# Minibinder design review: an M67 family metallopeptidase

The target is an M67 family metallopeptidase from a Candidatus Bathyarchaeota archaeon.

Target sequence: MIVKLSREQANQMIEEALKRHPIEACGGIFGRMEGEIARVERVVPLRNILESEIMFQIDPEEFLRVLLDLEGEGLTHLGFFHSHPGNARPSMLDLKYMRLWPESIWIIVSSVNYEFAAYQITGGNLREVYISIE

Starting binder sequence: MTKEEAEKALLEFVREATKAVGDDEKLYEVFKKYNEILKGYDFYFRILVKLFAQNKQMADIVN

A model of the two together, with the target as the first chain:
């Protein structure tokens, strides 16, 4: 599995992370699967309704509107991104929610050092997936 | 069910589920109610259920 971002999309995630720091920013990632490549075509920041430094919850009405709009554009929900005021590794709370979303892509960005990492739960196990920014 | 009716029902689900946050029994009842209402439109419902679910049993209500 390879996750492909544009530089502009990576910058968008960093900008959102800095804007919300130290509160976790979050949002949806949408695009297309092309074999082993998840090509991100849209990054949609969404409100973290918990306004927390250690966990996030996406605003569900906002997410529904985005799902319906982007389905109309032919884009598929690939997964999520969120930010940490620390490292780009999933917390135990992250893992709890990630396990409810098998095969979804989770991009984590650090709001302090701008490290990116991508993860996926496959067969019940956490995997780090390759992330390509071009 | 029309696309417009399904979208309205999805929004109503989200609003009812949001009111039920913090009461797992009430939240699960909301899931069961809308699982019946949205039976033919389950892709979006399944996604939205995962936003609210507190465990895998809740998340797996859609089959």
């Amino acid at each position: 599995m390879i996750v492909k971002l544009s530089r502009e999309q990576a910058n968008q995630m960093i900008e959102e992370a800095l804007k919300r720091h130290p509160i976790e920013a979050c949002g949806g990632i949408f695009g297309r699967m092309e074999g082993e490549i998840a090509r991100v075509e849209r990054v949609v920041p969404l409100r973290n309704i918990l306004e927390s430094e250690i966990m996030f919850q996406i605003d569900p009405e906002e997410f529904l509107r985005v799902l319906l709009d982007l389905e109309g554009e032919g884009l598929t929900h690939l997964g999520f991104f969120h930010s940490h005021p620390g490292n780009a590794r999933p917390s135990m709370l992250d893992l709890k929610y990630m396990r409810l979303w098998p095969e979804s892509i989770w991009i984590i960005v650090s709001s302090v050092n701008y490290e990116f990492a991508a993860y996926q739960i496959t067969g019940g196990n956490l995997r780090e997936v390759y992330i390509s920014i071009e | 069910m029309t696309k417009e009716e399904a979208e309205k029902a999805l929004l109503e689900f989200v609003r009812e589920a949001t009111k039920a946050v913090g009461d797992d029994e009430k939240l699960y009842e909301v899931f069961k109610k809308y699982n019946e209402i949205l039976k033919g439109y389950d892709f979006y419902f399944r996604i939205l259920v995962k936003l609210f679910a507190q465990n895998k049993q809740m998340a797996d209500i859609v089959n």

All structures and binding changes described here are computational predictions, not experimental observations.

## Lys32Asp, Leu48Phe, Leu51Ile and Gln54Leu

This mutant is a poorer predicted binder than the starting design, which remains the parent. On binder helix 3, Phe48 extends to target Pro60 and Phe63, but Ile51 loses both and the pose shifts. Leu54 settles against target Lys96 and Tyr97, while Asp32 has no steady partner. The larger ring may merely redistribute the hydrophobic packing, though no change is isolated.

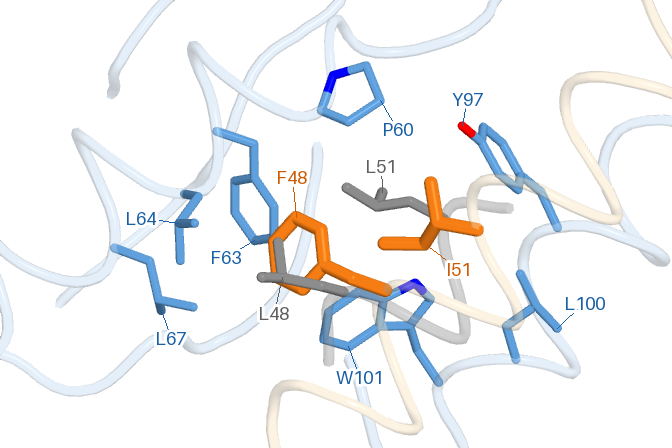
Leu48Phe and Leu51Ile near target Pro60, Phe63 and Trp101, with old side chains gray, new ones orange and target residues blue. Each close-up shows one of several predicted models, with close polar atoms joined by dashes; a bond that most other predictions lack is treated as absent in the text.

## Lys50Tyr

Lys50Tyr is predicted to strengthen binding and is carried forward. Both side chains lie against target Trp101 from helix 3, where an aromatic ring plausibly offers the indole a broader surface than lysine does in this pose. Binder Arg46 also gains a salt bridge to target Glu103, although Tyr44 loses its hydrogen bond to target Glu71.

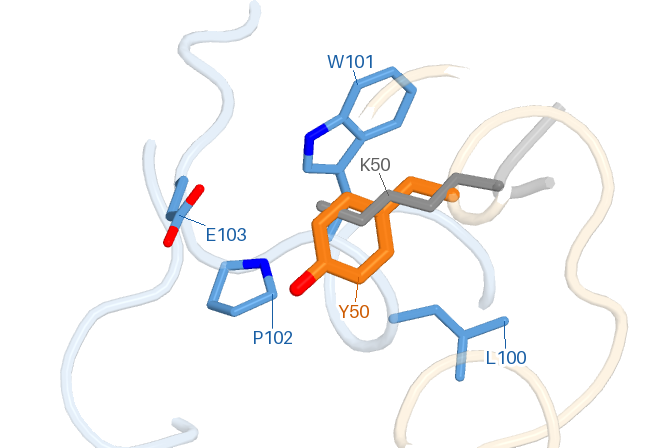
Lys50Tyr beside target Leu100, Trp101, Pro102 and Glu103.

## Ile47Tyr

This change is predicted to be harmful, so the parent stays. Ile47, on helix 3, fits among target Phe63, Leu67, His77 and Trp101. Tyrosine keeps all but Phe63, and the salt bridge from binder Arg46 disappears. This largely hydrophobic site probably suits a compact aliphatic group better than a long ring with a polar tip.

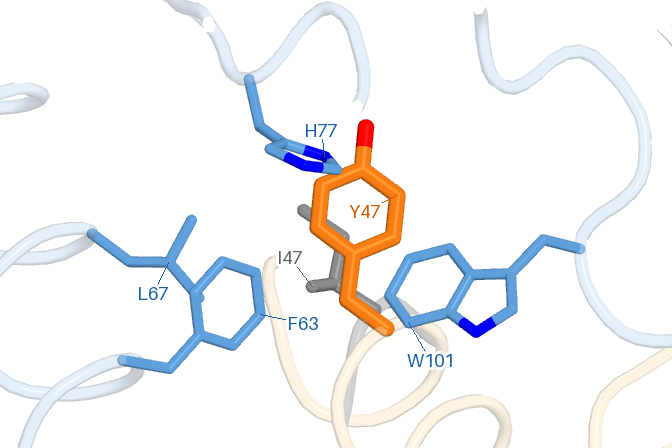
Ile47Tyr among target Phe63, Leu67, His77 and Trp101.

## Ala17Gly, Gly22Glu, Tyr50Lys and Gln54Ile

Together these are predicted to weaken binding greatly, and none is kept. Ile54 meets target Tyr97, Leu100 and Trp101, and Lys50 still touches Trp101. However, the pose shifts, binder Arg15 approaches the like-charged target Arg65, and the Arg46 salt bridge breaks. Positions 17 and 22 make no steady target contact, though Gly17 could destabilize helix 1.

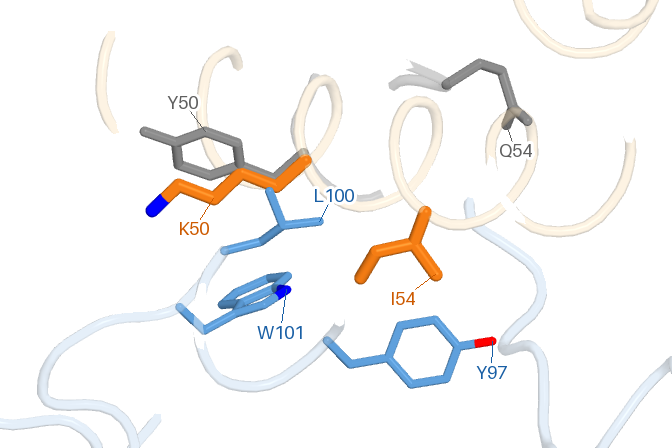
Gln54Ile and Tyr50Lys near target Tyr97, Leu100 and Trp101, with the old binder overlaid on the new pose.

## Met58Gln

Met58Gln gives a better predicted binder and becomes the parent. Neither side chain at this helix 3 position consistently touches the target. Elsewhere, binder Tyr44 gains contact with target Leu68, and binder Leu51 with target Phe63. The effect may be indirect, as local contacts do not explain it.

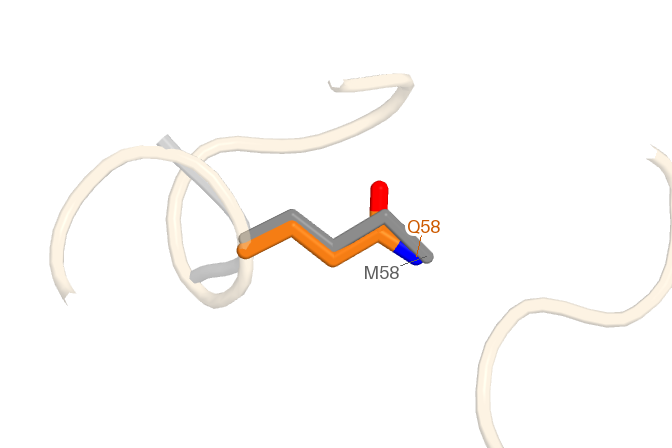
Met58Gln, with no target residue near enough to draw.

## Phe43Tyr, Tyr44Ile, Tyr50Pro and Gln54Met

The combination is predicted to diminish binding and is dropped. Tyr43 only grazes the target, Ile44 keeps target Leu67 but loses Leu68 and Glu71, and Met54 gives up a hydrogen bond to target Tyr97. Pro50 loses target Pro102 and, lacking a backbone amide hydrogen, may distort helix 3. Their separate costs are unknown.

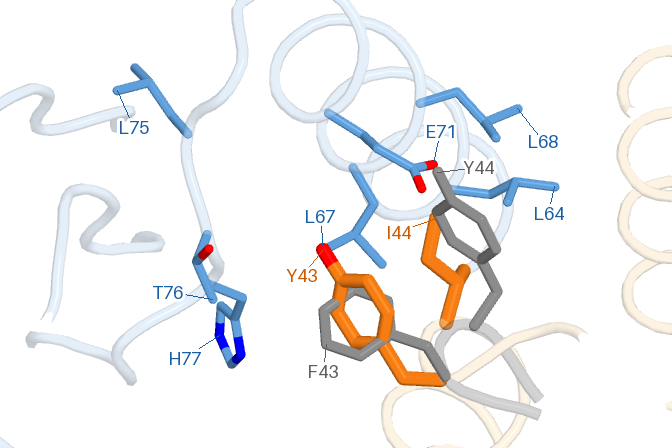
Tyr44Ile and Phe43Tyr near target Leu67, Leu68, Glu71, Thr76 and His77.

## Leu10Asn, Tyr50Lys, Gln54Asn and Asn55Gly

This mutant is a far poorer predicted binder and is set aside. It cannot be placed reliably on the target, so its contacts are unknown. In the parent, Leu10 touches target Leu64, Tyr50 covers the target's Trp101 region, and Gln54 hydrogen bonds to target Tyr97. Disturbing these while putting flexible glycine into helix 3 may remove too much support.

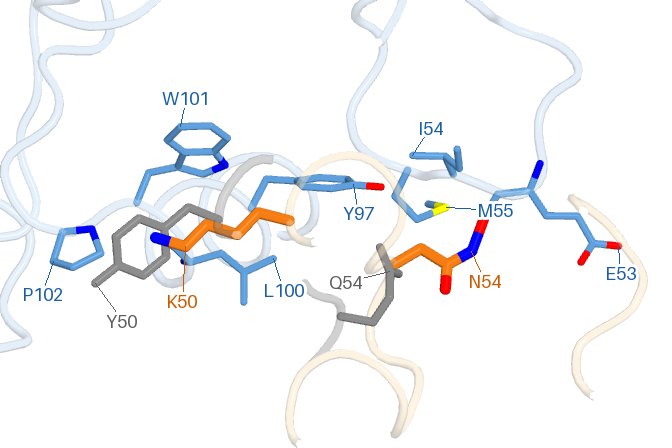
Tyr50Lys and Gln54Asn with target Met55, Tyr97, Leu100 and Trp101.

## Leu11Glu, Thr18Val, Tyr50Leu and Asn55Trp

These changes are predicted to be severely damaging, and the parent stands. Again no dependable pose emerges. Leu11, on helix 1, normally rests against target Glu61 and Leu64, so glutamate could bring charge repulsion while sacrificing hydrophobic contact. The ring at binder position 50 is also gone, and positions 18 and 55 only skim the target in the parent.

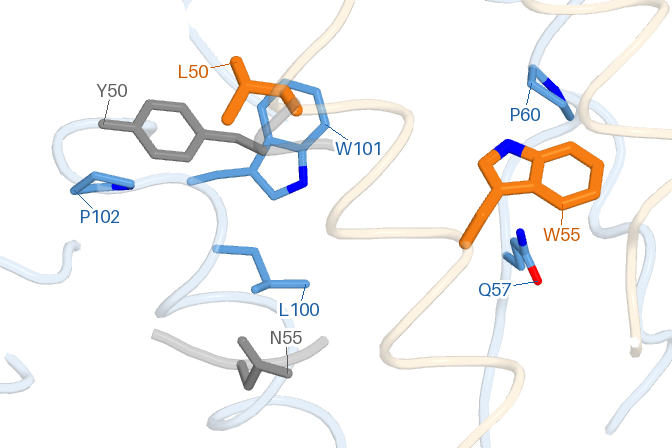
Tyr50Leu and Asn55Trp with target Gln57, Pro60, Leu100 and Trp101.

## Leu10Phe, Leu11Phe, Ile47Met and Ala59Glu

Binding is predicted to weaken sharply with this set, which is discarded. The parent's two leucines share target Leu64, Ile47 sits among target Phe63, Leu67 and Trp101, and Ala59 is peripheral. Bulkier or longer side chains may crowd these sites, but without a trustworthy pose that remains conjecture.

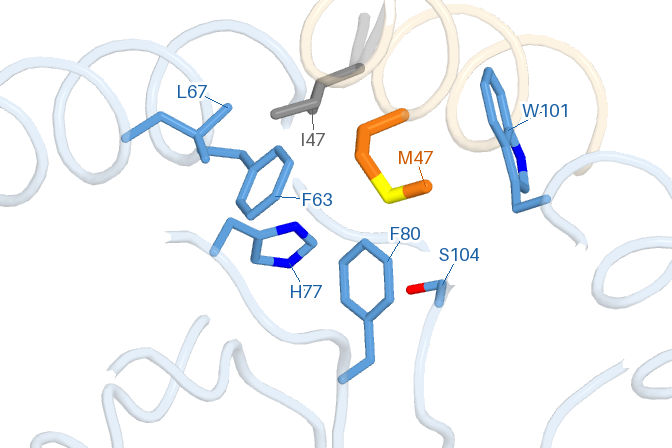
Ile47Met with target Phe63, Leu67, His77 and Trp101.

## Gln54Met

On its own, Gln54Met is predicted to be very harmful, so glutamine stays. Methionine still touches target Tyr97 but cannot replace the amide's hydrogen bond to it. Binder Arg15 also moves near target Arg65, and binder Tyr44 loses target Leu67. In this parent, nonpolar contact seems a poor substitute for that bond, though the wider rearrangement may contribute.

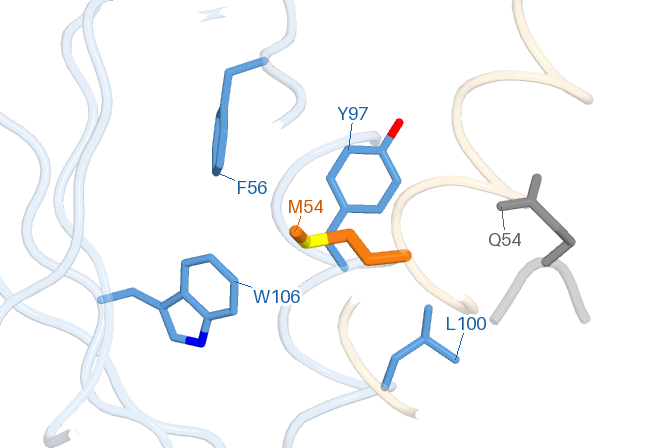
Gln54Met near target Phe56, Tyr97, Leu100 and Trp106, with the old binder superimposed on the new pose.

## Leu51His

Leu51His is predicted to diminish binding and is not retained. From helix 3, leucine spans target Pro60, Phe63 and Trp101, whereas histidine reaches only Phe63. In this pose the more polar ring gains no hydrogen bond, which probably leaves the lost hydrophobic contact uncompensated.

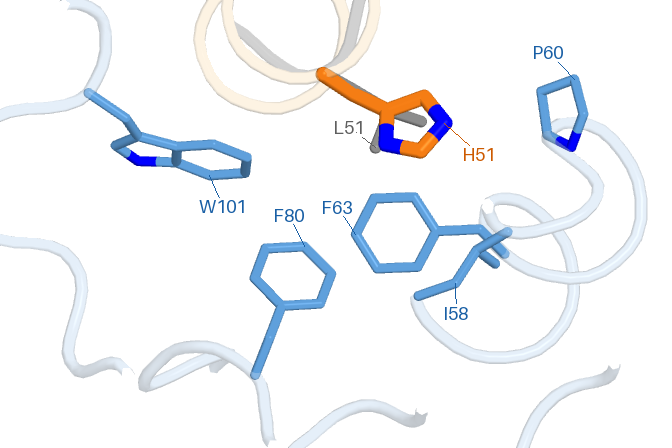
Leu51His among target Ile58, Pro60, Phe63 and Trp101.

## Phe43Tyr, Tyr50Lys, Leu51His and Asn55Met

This set is predicted to boost binding and becomes the parent. The pose shifts, and His51 now hydrogen bonds to target Gln57 and the Ile58 backbone while keeping leucine's contacts. Tyr43 bonds to the backbone of target His77, Met55 lies against target Gln57 and Pro60, and Lys50 retains target Leu100 and Trp101 but not Pro102. Binder Gln54 switches its hydrogen bond from target Tyr97 to Trp101.

Histidine's value thus seems to depend on its neighbors and on finding polar partners, though no single change can take the credit.

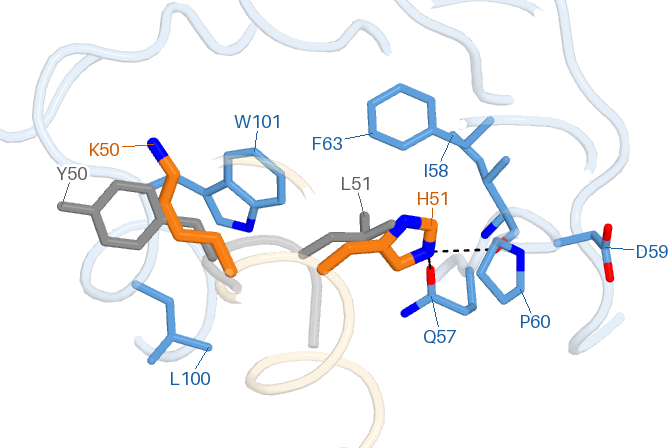
Leu51His and Tyr50Lys near target Gln57, Ile58, Pro60, Phe63 and Trp101.

## Ala53Lys

Ala53Lys is predicted to be harmless but brings no gain, so alanine stays. Either residue touches target Leu100 from helix 3, and the other contacts hold. Lysine's hydrocarbon stem can probably stand in for the methyl group while its charge remains in solvent.

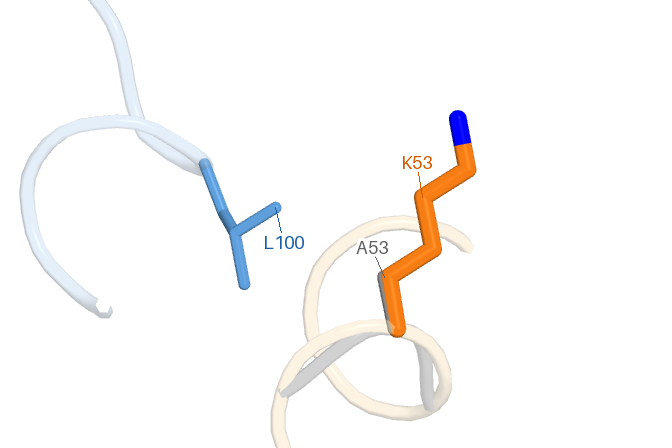
Ala53Lys beside target Leu100.

## Leu10Gln, Tyr44Ile, Gln54Met and Val62Leu

These changes are predicted to be advantageous, and all are carried forward. Met54 gives up glutamine's hydrogen bond to target Trp101 and nestles among target Phe56, Tyr97 and Trp106. Leu62 makes fuller contact with target Met55, Gln10 keeps target Leu64, and Ile44 holds target Leu67 and Leu68 while losing Glu71.

In the earlier parent, Met54 alone reaches just Tyr97. The altered pose may open the whole aromatic cluster to it, but its share of the gain is not isolated.

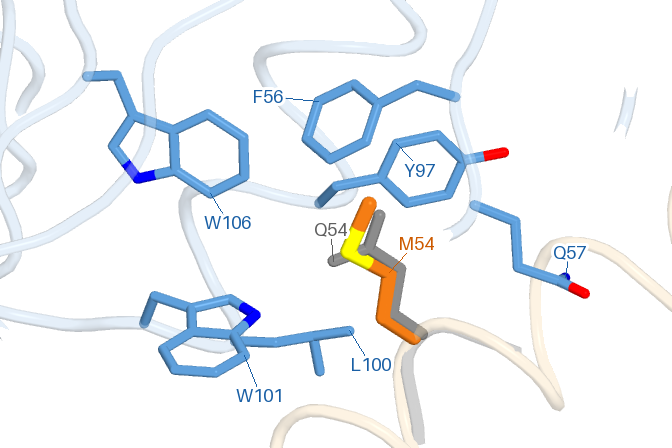
Gln54Met among target Phe56, Tyr97, Trp101 and Trp106.

## Met54Leu

Met54Leu yields a poorer predicted binder, and methionine is retained. Leucine keeps target Tyr97 but loses Phe56 and Trp106, while binder His51 parts from target Trp101. Hydrophobicity alone appears insufficient: the longer, unbranched methionine probably reaches further between the rings.

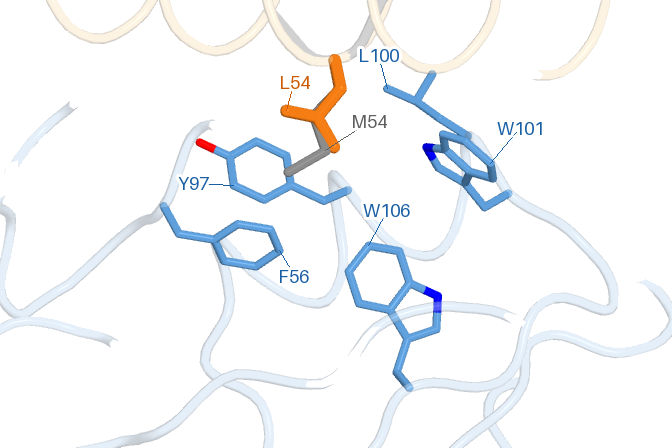
Met54Leu near target Phe56, Tyr97 and Trp106.

## His51Thr

This change is predicted to be tolerated, with binding about level, and the parent is kept. Threonine touches only target Pro60, giving up the backbone hydrogen bond to Ile58 and contact with Ile58, Phe63 and Trp101. The contacts do not explain why this costs so little, which cautions against treating histidine's interactions as essential.

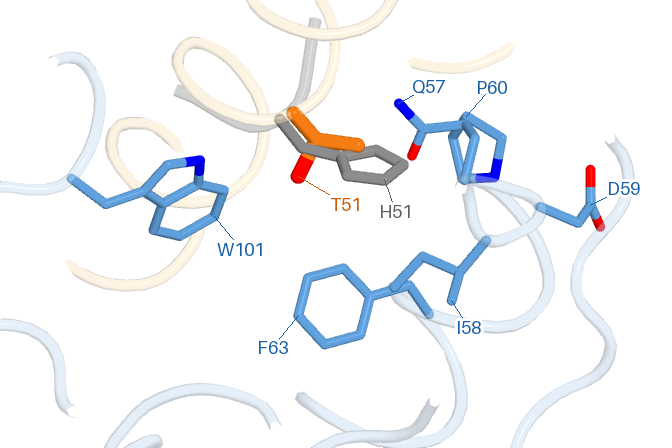
His51Thr near target Ile58, Pro60, Phe63 and Trp101.

## Leu11Lys, Val14Leu, Ile61Tyr and Leu62Ile

The mutant is a much poorer predicted binder and goes no further. Lys11 only brushes target Leu64 and Leu68, where leucine sits firmly against Glu61 and Leu64, and binder Arg15 loses its salt bridge to target Glu61. Leu14 and Ile62 keep their predecessors' partners, and Tyr61 leans on target Met55 and Leu93. Loosening along helix 1 is a plausible cause, though untested separately.

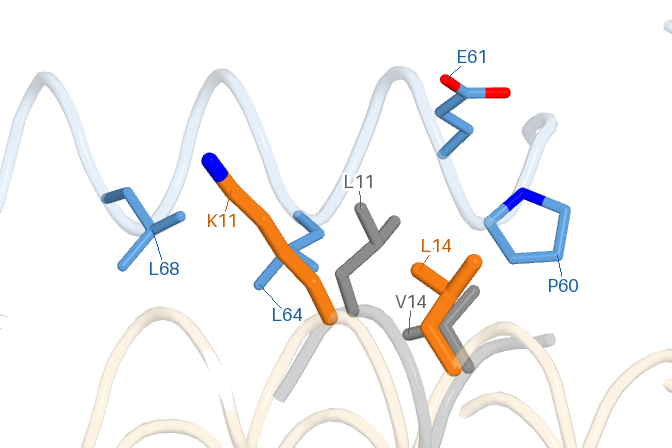
Val14Leu and Leu11Lys facing target Pro60, Glu61, Leu64 and Leu68.

## Lys50Thr

Lys50Thr is predicted to leave binding essentially unchanged, so lysine remains. Threonine keeps target Trp101 and adds Leu100, which binder Ala53 loses. Neither a long side chain nor a positive charge seems necessary here in this parent.

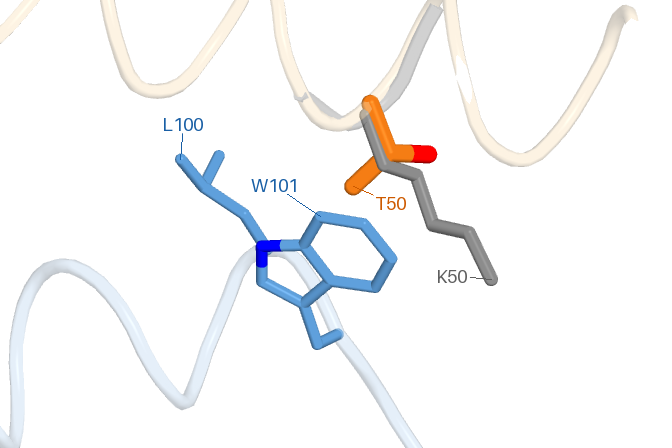
Lys50Thr beside target Leu100 and Trp101.

## The final design and what the target favors

The best design combines Leu10Gln, Phe43Tyr, Tyr44Ile, Leu51His, Gln54Met, Asn55Met, Met58Gln and Val62Leu, with position 50 back at lysine. It is a far better predicted binder than the start, and its interface is modelled with confidence.

Final binder sequence: MTKEEAEKAQLEFVREATKAVGDDEKLYEVFKKYNEILKGYDYIFRILVKHFAMMKQQADILN

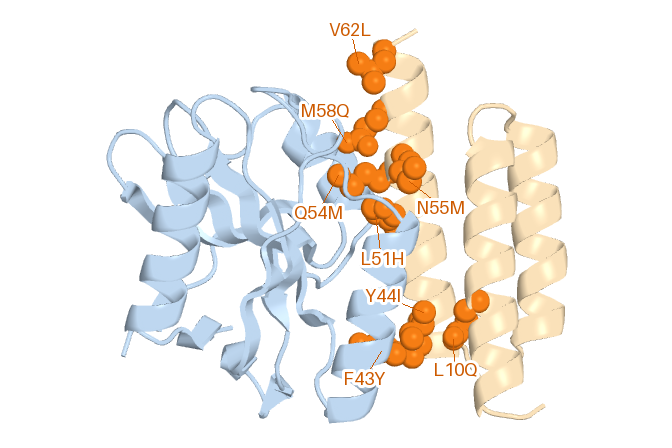
The final complex, with the target pale blue, the binder pale orange and side chains that differ from the start as orange spheres.

The predictions favor compact hydrophobic side chains over the target's Pro60, Phe63, Leu64, Leu67 and Leu68. Binder Leu11 and Val14 supply these from helix 1, and Ile44, Ile47 and Leu48 from helix 3, with Ile47 also reaching target Trp101. Polar interactions border this patch: binder Arg15 pairs with target Glu61, and Tyr43 bonds to the target's His77 backbone. Binder Gln58, initially without a partner, ends up hydrogen bonded to target Gln57 and the Phe56 backbone.

In the final pose, methionine is favored over leucine at binder position 54, facing target Phe56, Tyr97 and Trp106. Binder Met55 and Leu62 extend the contact to target Pro60 and Met55, respectively. There is latitude at binder positions 50 (lysine or threonine), 51 (histidine or threonine) and 53 (alanine or lysine).

The predictions disfavor tyrosine at 47. Charge at 11, glycine or proline within helices, and poses that bring binder Arg15 near target Arg65 also accompany poorer results, although none is isolated as the cause. Preferences at 51 and 54 depend on context: His51 and Met54 are each predicted to weaken binding when introduced alone, and are favored only as part of later combinations.